# Substitutions in a minibinder against a Nonomuraea anti-sigma regulatory factor

The target is an anti-sigma regulatory factor (Ser/Thr protein kinase) from Nonomuraea.

Target sequence: MTWSFTRADARHLRRSLATHVAGRGLSGVRCAEFVLAVHEGVMNVVEHGGGAGRVRLWRARHLLCCEISDGGPGIPTQCLDRAGMPGPDGECGRGLWLMDQLTDTVTVTSGLQGTVIQISVRLPA

Starting binder: SKNRALAKALIDRAFKVMKKKKASPDDIRELKRLEREFKHAGSKEERERIAAAIIQLLFKFLD

The two are predicted to dock like this:
């Protein structure tokens, strides 16, 4: 499934995503965590990627995967540190750190062609 | 475990967002209650329930 979005769409996208994820066998906390992780990625795009992007959701065997992407200028290098500070002033990179805590994998590719953030969680057997 | 660091981060983010969005006193009290419950949680299941509740409260105020 694929959604295009801007800042104005973030709440709507989050609700639509939650519906699709809930049907995939994630528990309440796992579903909430996954949806929050996608929200952090969407806000990264809105704040650093030029304000518009795309979300893809798919299943690959035992993994639920989500990709958040944009064609903007890319994420500042200092924001790519996923060991970034969880502290109050960790505006840059805090979202990626939180995504890593909420999911099983996070990968980020960012450059002049834009940003791709991919997250995955293992589904219950 | 990892759950304590995540819960602290979720609580801190929730306070910041709710203050920015001028959340009601009732909502602030609920977040403070969830913080206390997490501190005293004795099982993994209880901690997960509390984390889920914090995230749901966050969603009320997130863009």
């Amino acid at each position: 499934m694929t959604w295009s979005f801007t800042r104005a769409d973030a709440r709507h996208l989050r609700r639509s995503l939650a519906t699709h994820v809930a049907g995939r066998g994630l528990s309440g906390v796992r579903c909430a965590e996954f949806v929050l992780a996608v929200h952090e990625g969407v806000m990264n795009v809105v704040e650093h990627g030029g304000g518009a992007g795309r979300v893809r959701l798919w299943r690959a065997r035992h993994l639920l995967c989500c990709e958040i992407s944009d064609g903007g200028p890319g994420i500042p290098t200092q924001c790519l540190d996923r060991a970034g500070m969880p502290g109050p002033d960790g505006e840059c990179g805090r979202g990626l750190w939180l995504m890593d805590q909420l999911t099983d994998t996070v990968t980020v590719t960012s450059g002049l062609q834009g940003t791709v953030i991919q997250i995955s969680v293992r589904l219950p057997a | 475990s990892k759950n304590r660091a995540l819960a602290k981060a979720l609580i801190d983010r929730a306070f910041k967002v709710m203050k920015k969005k001028k959340a009601s006193p009732d909502d602030i009290r609920e977040l403070k209650r969830l913080e206390r419950e997490f501190k005293h949680a004795g099982s993994k299941e209880e901690r997960e329930r509390i984390a889920a509740a914090i995230i749901q409260l966050l969603f009320k105020f997130l863009d």

All structures and outcomes below are computed predictions that no experiment has verified.

## Ala51 to Lys, Leu62 to Trp

Binder Ala51 grazes target Val29, while Leu62 rests on target His39 and hydrogen-bonds to Arg11 through its backbone. After these substitutions, the predicted interface is less stable. Lys51 forms a salt bridge with target Glu33, and Trp62 contacts target Arg14, Val35 and His39. These gains may be outweighed as binder Glu48 nears the like-charged Glu33 and Asp63 loses its backbone bond to target Arg14.

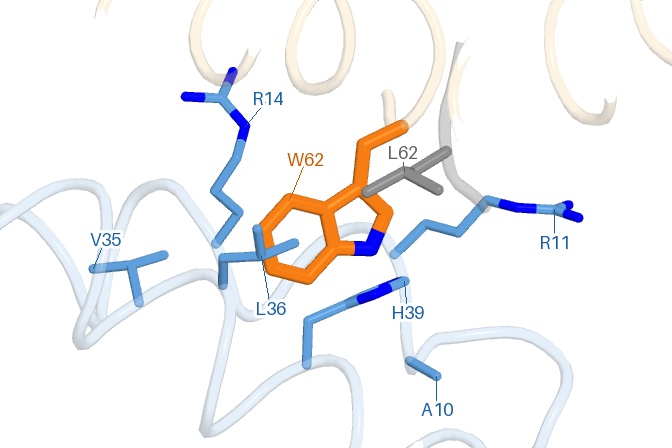
Leu62 to Trp, with the old side chain gray, the new one orange, and target residues including Arg14, Val35 and His39 blue. The close-ups each come from a single predicted structure, whose polar contacts are dashed; the discussion ignores those that don't recur across predictions.

## Leu6 to His, Glu48 to Asp, Phe59 to Leu

In the starting binder, Leu6 touches target Gln101 and Leu102, Glu48 meets target Val29, and Phe59 covers target Arg14, Val35 and Leu36. This variant is predicted to bind far less strongly. His6 hydrogen-bonds to target Glu33, but Leu59 only brushes Arg14, and binder Leu62 loses its backbone bond. The lost contacts may explain the decline.

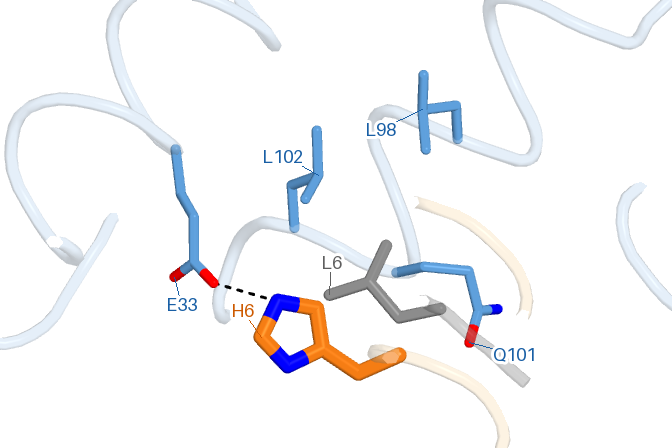
Leu6 to His beside target Glu33, Gln101 and Leu102.

## Leu6 to Ala, Glu48 to Ser, Phe59 to Val

The same binder positions, facing target Leu102, Val29 and Leu36 respectively, now take smaller side chains. The computed verdict is strongly destabilizing for binding. No reliable bound arrangement emerges, so lost packing is only a possible cause.

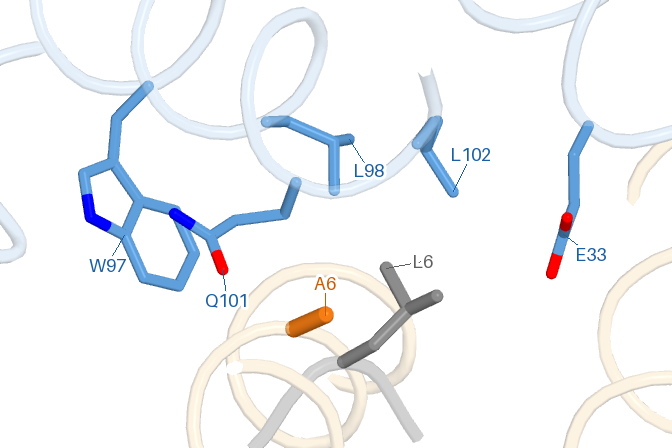
Leu6 to Ala beside target Gln101 and Leu102.

## Ile55 to Val, Gln56 to Phe

Binder Ile55, in helix 3, lies against target Ala32, Glu33 and Leu36, while Gln56 skims Ala32. The takeaway is that predicted binding deteriorates sharply. Val55 no longer reaches Glu33, Phe56 finds no lasting partner, and binder Leu62 loses its backbone bond. Shortening residue 55 may loosen the fit, though its effect is not isolated.

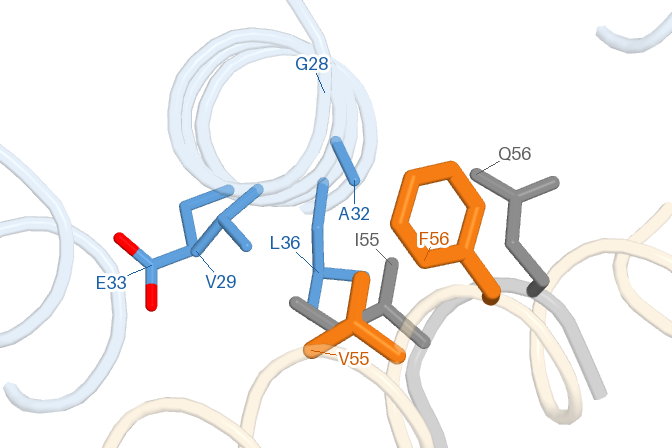
Ile55 to Val and Gln56 to Phe beside target Ala32, Glu33 and Leu36.

## Lys2 to Ser, Ala9 to Asn

In binder helix 1, Lys2 touches target Gln101 and Ala9 touches target Trp97. In this binder, the substitutions leave predicted binding about the same. Asn9 keeps the Trp97 contact while Ser2 hardly reaches Gln101, suggesting that the long lysine contributes little. The starting design is retained.

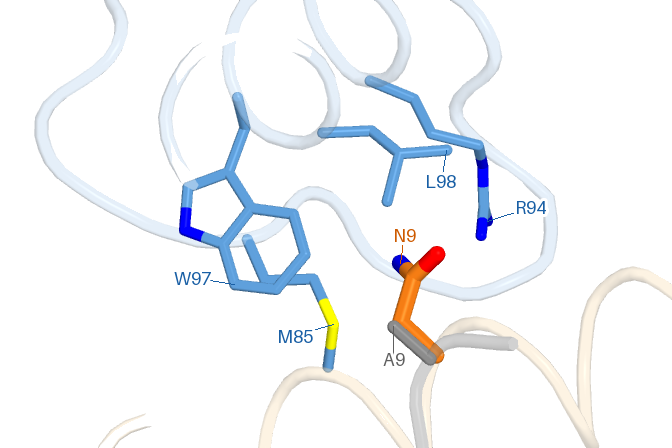
Ala9 to Asn beside target Trp97 and Leu98.

## Ala52 to Val, Gln56 to Met, Phe59 to Trp

Binder Ala52 meets target Val29, Gln56 skims target Ala32, and Phe59 covers target Arg14, Val35 and Leu36. Swapped into the best design so far, these substitutions greatly impair modelled binding. Val52 keeps its contact, Met56 has no steady one, and Trp59 adds target His39. Binder Leu62 again loses its bond to target Arg11, perhaps because the larger ring disturbs the binder's tail.

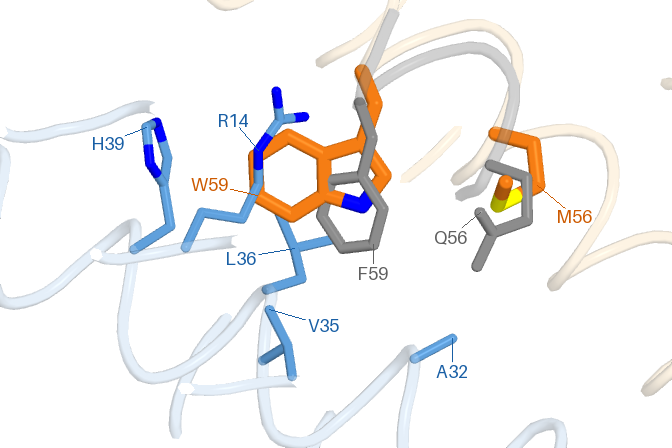
Phe59 to Trp and Gln56 to Met beside target Arg14, Ala32 and His39.

## Ala9 to Phe, Arg13 to Tyr

Binder Ala9 touches only target Trp97, and Arg13 forms a salt bridge with target Glu40. The predicted interface after these substitutions is more stable. Phe9 nestles among target Met85, Arg94, Trp97 and Leu98, while Tyr13 hydrogen-bonds to Glu40 and leans on Leu98. Together, the rings probably bury more nonpolar surface while keeping a polar partner for Glu40. Both substitutions carry forward.

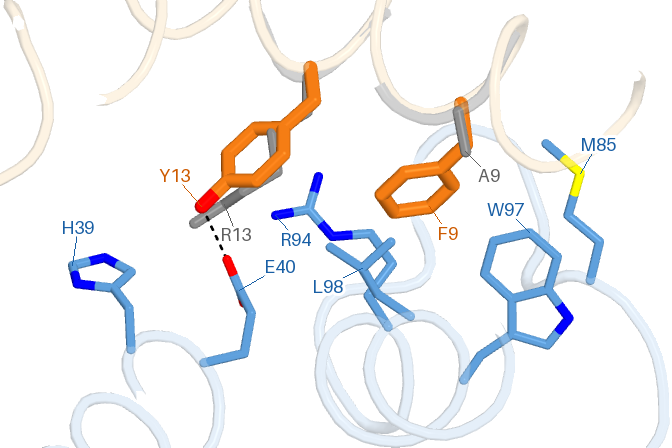
Ala9 to Phe and Arg13 to Tyr beside target Glu40, Met85, Trp97 and Leu98.

## Tyr13 to Glu, Glu48 to Ala, Lys60 to Ile

Binder Tyr13 engages target Glu40 and Leu98, while Glu48 and Lys60 graze target Val29 and Arg11, respectively. This variant is expected to bind much less strongly. Ala48 rests on Val29, and Ile60 still grazes Arg11. Glu13 pairs with target Arg94, which probably cannot repay the loss of tyrosine's packing and hydrogen bond.

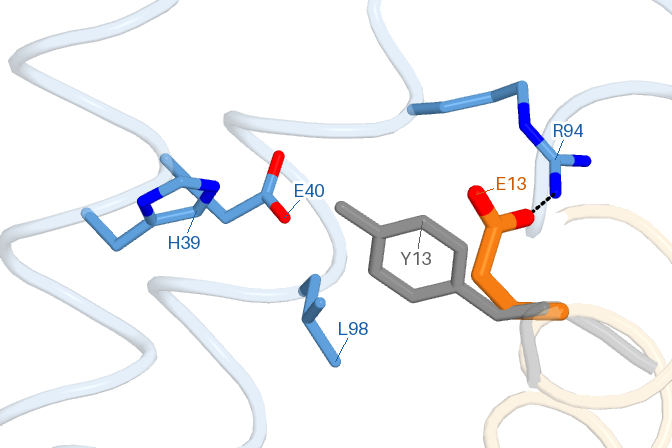
Tyr13 to Glu beside target Glu40, Arg94 and Leu98.

## Phe9 to Val, Tyr13 to His, Glu48 to Leu

Binder Phe9 covers the patch around target Trp97, Tyr13 spans target Glu40 and Leu98, and Glu48 skims target Val29. The modelled verdict is heavily destabilizing for binding. His13 hydrogen-bonds to target Glu40 and Arg94, and Leu48 meets Val29, but Val9 retains only Trp97. Reduced burial is a plausible cause, as binder Ile55 also leaves target Leu36.

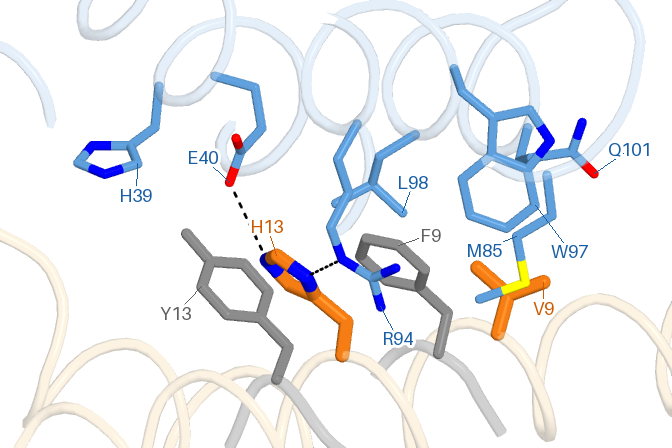
Phe9 to Val and Tyr13 to His beside target Glu40, Arg94 and Trp97.

## Leu10 to Tyr, Ile55 to His, Leu62 to Tyr

Binder Leu10 brushes target Leu36 and Leu98, and Ile55 sits on target Ala32, Glu33 and Leu36. Leu62 contacts target His39, with backbone bonds to Arg11 and Arg14. The takeaway here is that predicted binding deteriorates greatly. The binder cannot be placed with confidence, possibly because polar rings fit poorly where aliphatic side chains sat.

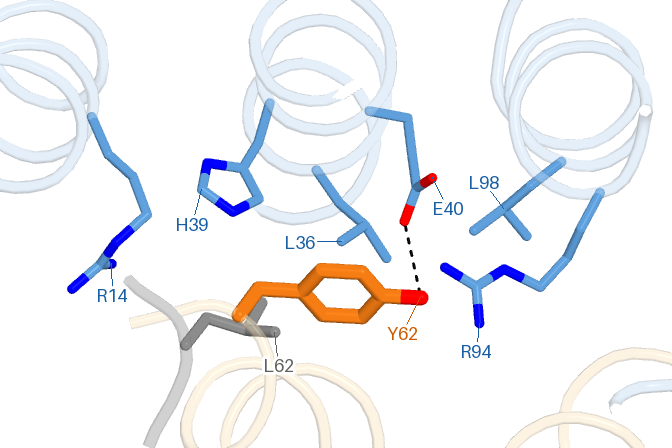
Leu62 to Tyr with target Arg14, Leu36 and His39.

## Glu48 to Asn, Gln56 to Asp

Binder Glu48 and Gln56 lightly touch target Val29 and Ala32, respectively. In this binder, the pair of substitutions reduces predicted binding. Asn48 settles against Val29, and Asp56 has no consistent partner. These small contact changes do not explain the result.

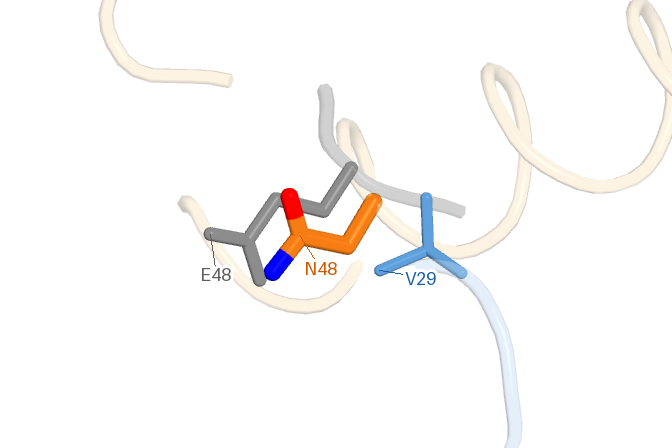
Glu48 to Asn beside target Val29.

## Phe9 to Tyr, Ile55 to Val, Leu62 to Lys

Binder Phe9, Ile55 and Leu62 sit against target Trp97, Leu36 and His39, respectively, among other residues. Introduced into the best design so far, the substitutions severely impair computed binding. No dependable pose results, so it is only an inference that several packing sites suffer at once.

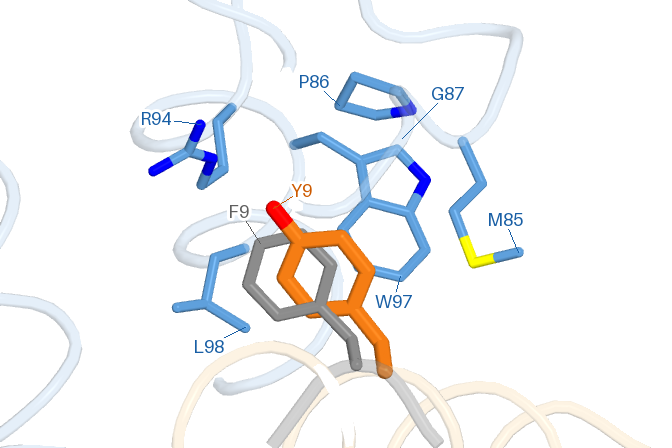
Phe9 to Tyr beside target Met85, Trp97 and Leu98.

## Val17 to Glu, Glu48 to Asp, Phe59 to Asp

Binder Val17 has no regular target contact, and Glu48 skims target Val29. Phe59 covers target Arg14, Val35 and Leu36, with a backbone bond to Arg14. The modelled interface after these substitutions is more stable.

Asp59 forms salt bridges with target Arg11, Arg14 and Arg15, and the backbones of binder Asp59 and Lys60 bond to Arg11. Asp48 rests on Val29, while Glu17 remains unengaged. Matching the arginine cluster with a negative charge is the likeliest benefit, although this variant does not isolate it. All three substitutions carry forward.

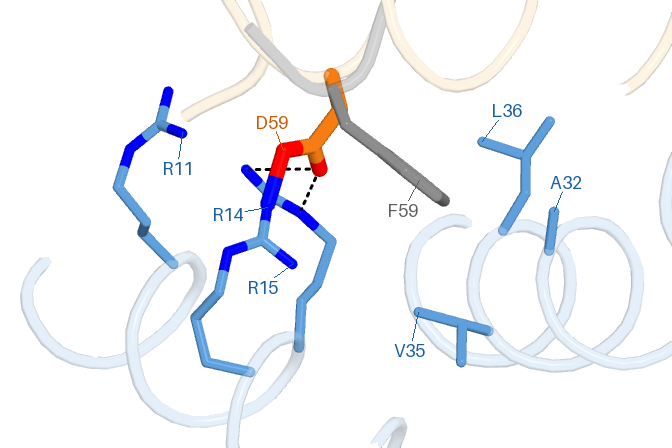
Phe59 to Asp beside target Arg11, Arg14 and Arg15.

## Leu6 to Asn, Phe9 to Met, Phe61 to Met

Binder Leu6 touches target Leu102, Phe9 covers the patch around target Trp97, and Phe61 grazes target Arg11. This variant is predicted to bind far less strongly. Asn6 leaves Leu102, Met9 trades target Met85 and Arg94 for Gln101 and Leu102, and Met61 has no steady contact. The binder shifts and its helix 3 loses packing with target Val29 and Leu36, suggesting that helix 1 helps position the whole interface.

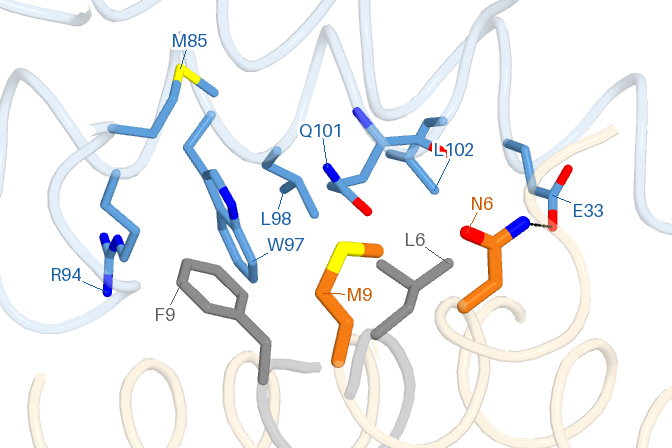
Leu6 to Asn and Phe9 to Met beside target Met85, Trp97 and Leu102.

## Leu6 to Gln, Asp48 to Glu, Lys60 to Glu

Binder Leu6 meets target Leu102, Asp48 meets target Val29, and the Lys60 backbone bonds to target Arg11. The predicted verdict is strongly destabilizing for binding. Glu48 keeps Val29, but Gln6 merely brushes target Gln101 and Glu60 disengages. Losing both the nonpolar contact and the backbone bond probably contributes.

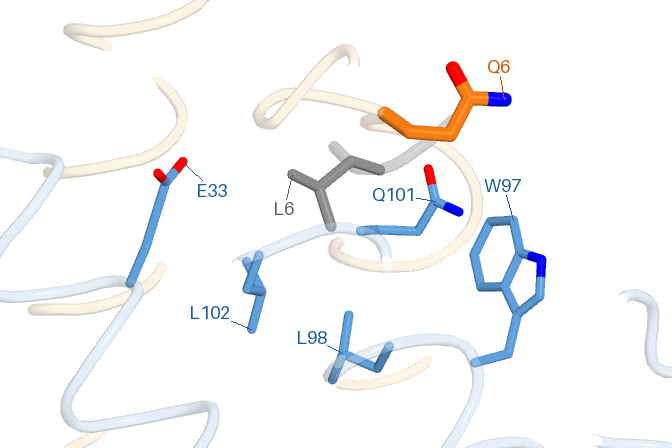
Leu6 to Gln beside target Gln101 and Leu102.

## Asp48 to Glu, Asp59 to Asn, Asp63 to Ser

Binder Asp48 touches target Val29, and Asp59 pairs with the target's arginine cluster. Asp63 engages target Arg7, Arg14 and Met43. The takeaway is that expected binding deteriorates. Glu48 only grazes Val29, while Asn59 and the Ser63 backbone bond only to Arg14. Since asparagine resembles aspartate in shape but is neutral, the result supports a role for charge.

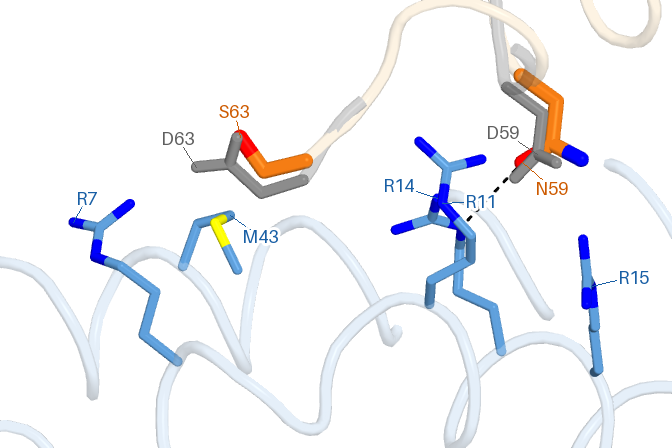
Asp59 to Asn and Asp63 to Ser beside target Arg7, Arg11, Arg14 and Arg15.

## Lys16 to Ile, Ala51 to Lys

Binder Lys16 lies near the like-charged target Arg94, and Ala51 skims target Val29. In this binder, the substitutions do not appreciably alter predicted binding. Ile16 contacts target Pro88 and Asp89, and Lys51 forms a salt bridge with target Glu33. The contacts do not explain why no gain follows, and neither substitution is kept.

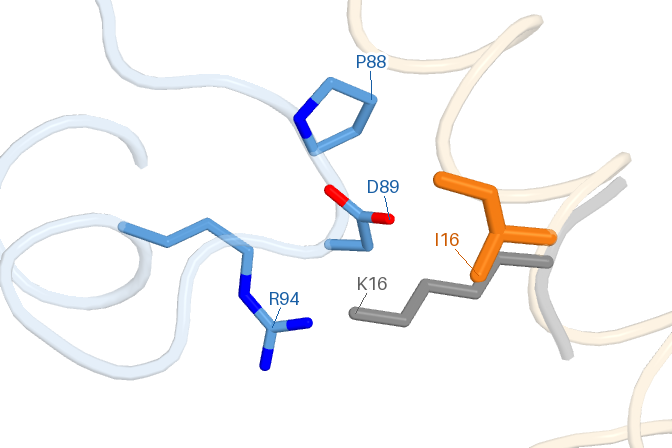
Lys16 to Ile beside target Pro88, Asp89 and Arg94.

## The final design

The best design overall combines Ala9 to Phe, Arg13 to Tyr, Val17 to Glu, Glu48 to Asp and Phe59 to Asp. Its interface is confidently modelled, and its predicted binding is far better than the starting binder's.

Final sequence: SKNRALAKFLIDYAFKEMKKKKASPDDIRELKRLEREFKHAGSKEERDRIAAAIIQLLDKFLD

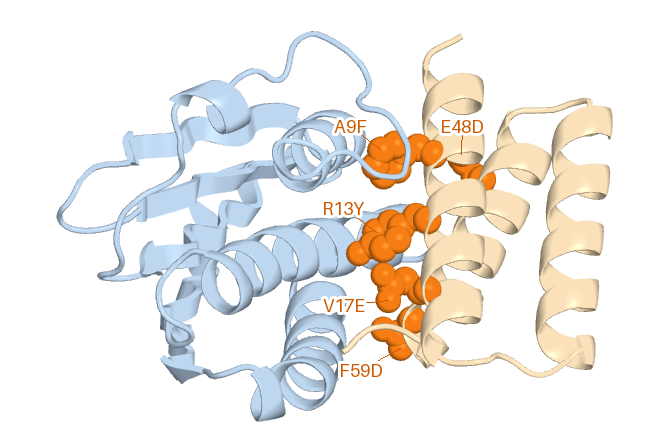
The final complex, with the target pale blue, the binder pale orange and the substituted side chains as orange spheres.

## What this target wants from a binder

On binder helix 1, the predictions favor Leu6 against target Leu102, Phe9 on the patch around target Trp97, and Tyr13 linking target Glu40 and Leu98. On helix 3 and the tail, they favor aliphatic Ile55 and Leu62 against target Leu36 and His39, with acidic Asp59 and Asp63 facing the target's arginines.

They disfavor variants with small or polar residues at binder position 6, replacements for the Phe9 and Tyr13 rings or for Ile55, aromatic residues at 62, or neutral residues in place of Asp59 and Asp63. Extra contacts, even salt bridges, do not guarantee a predicted gain. Because every variant combines substitutions, each single-position preference remains an inference.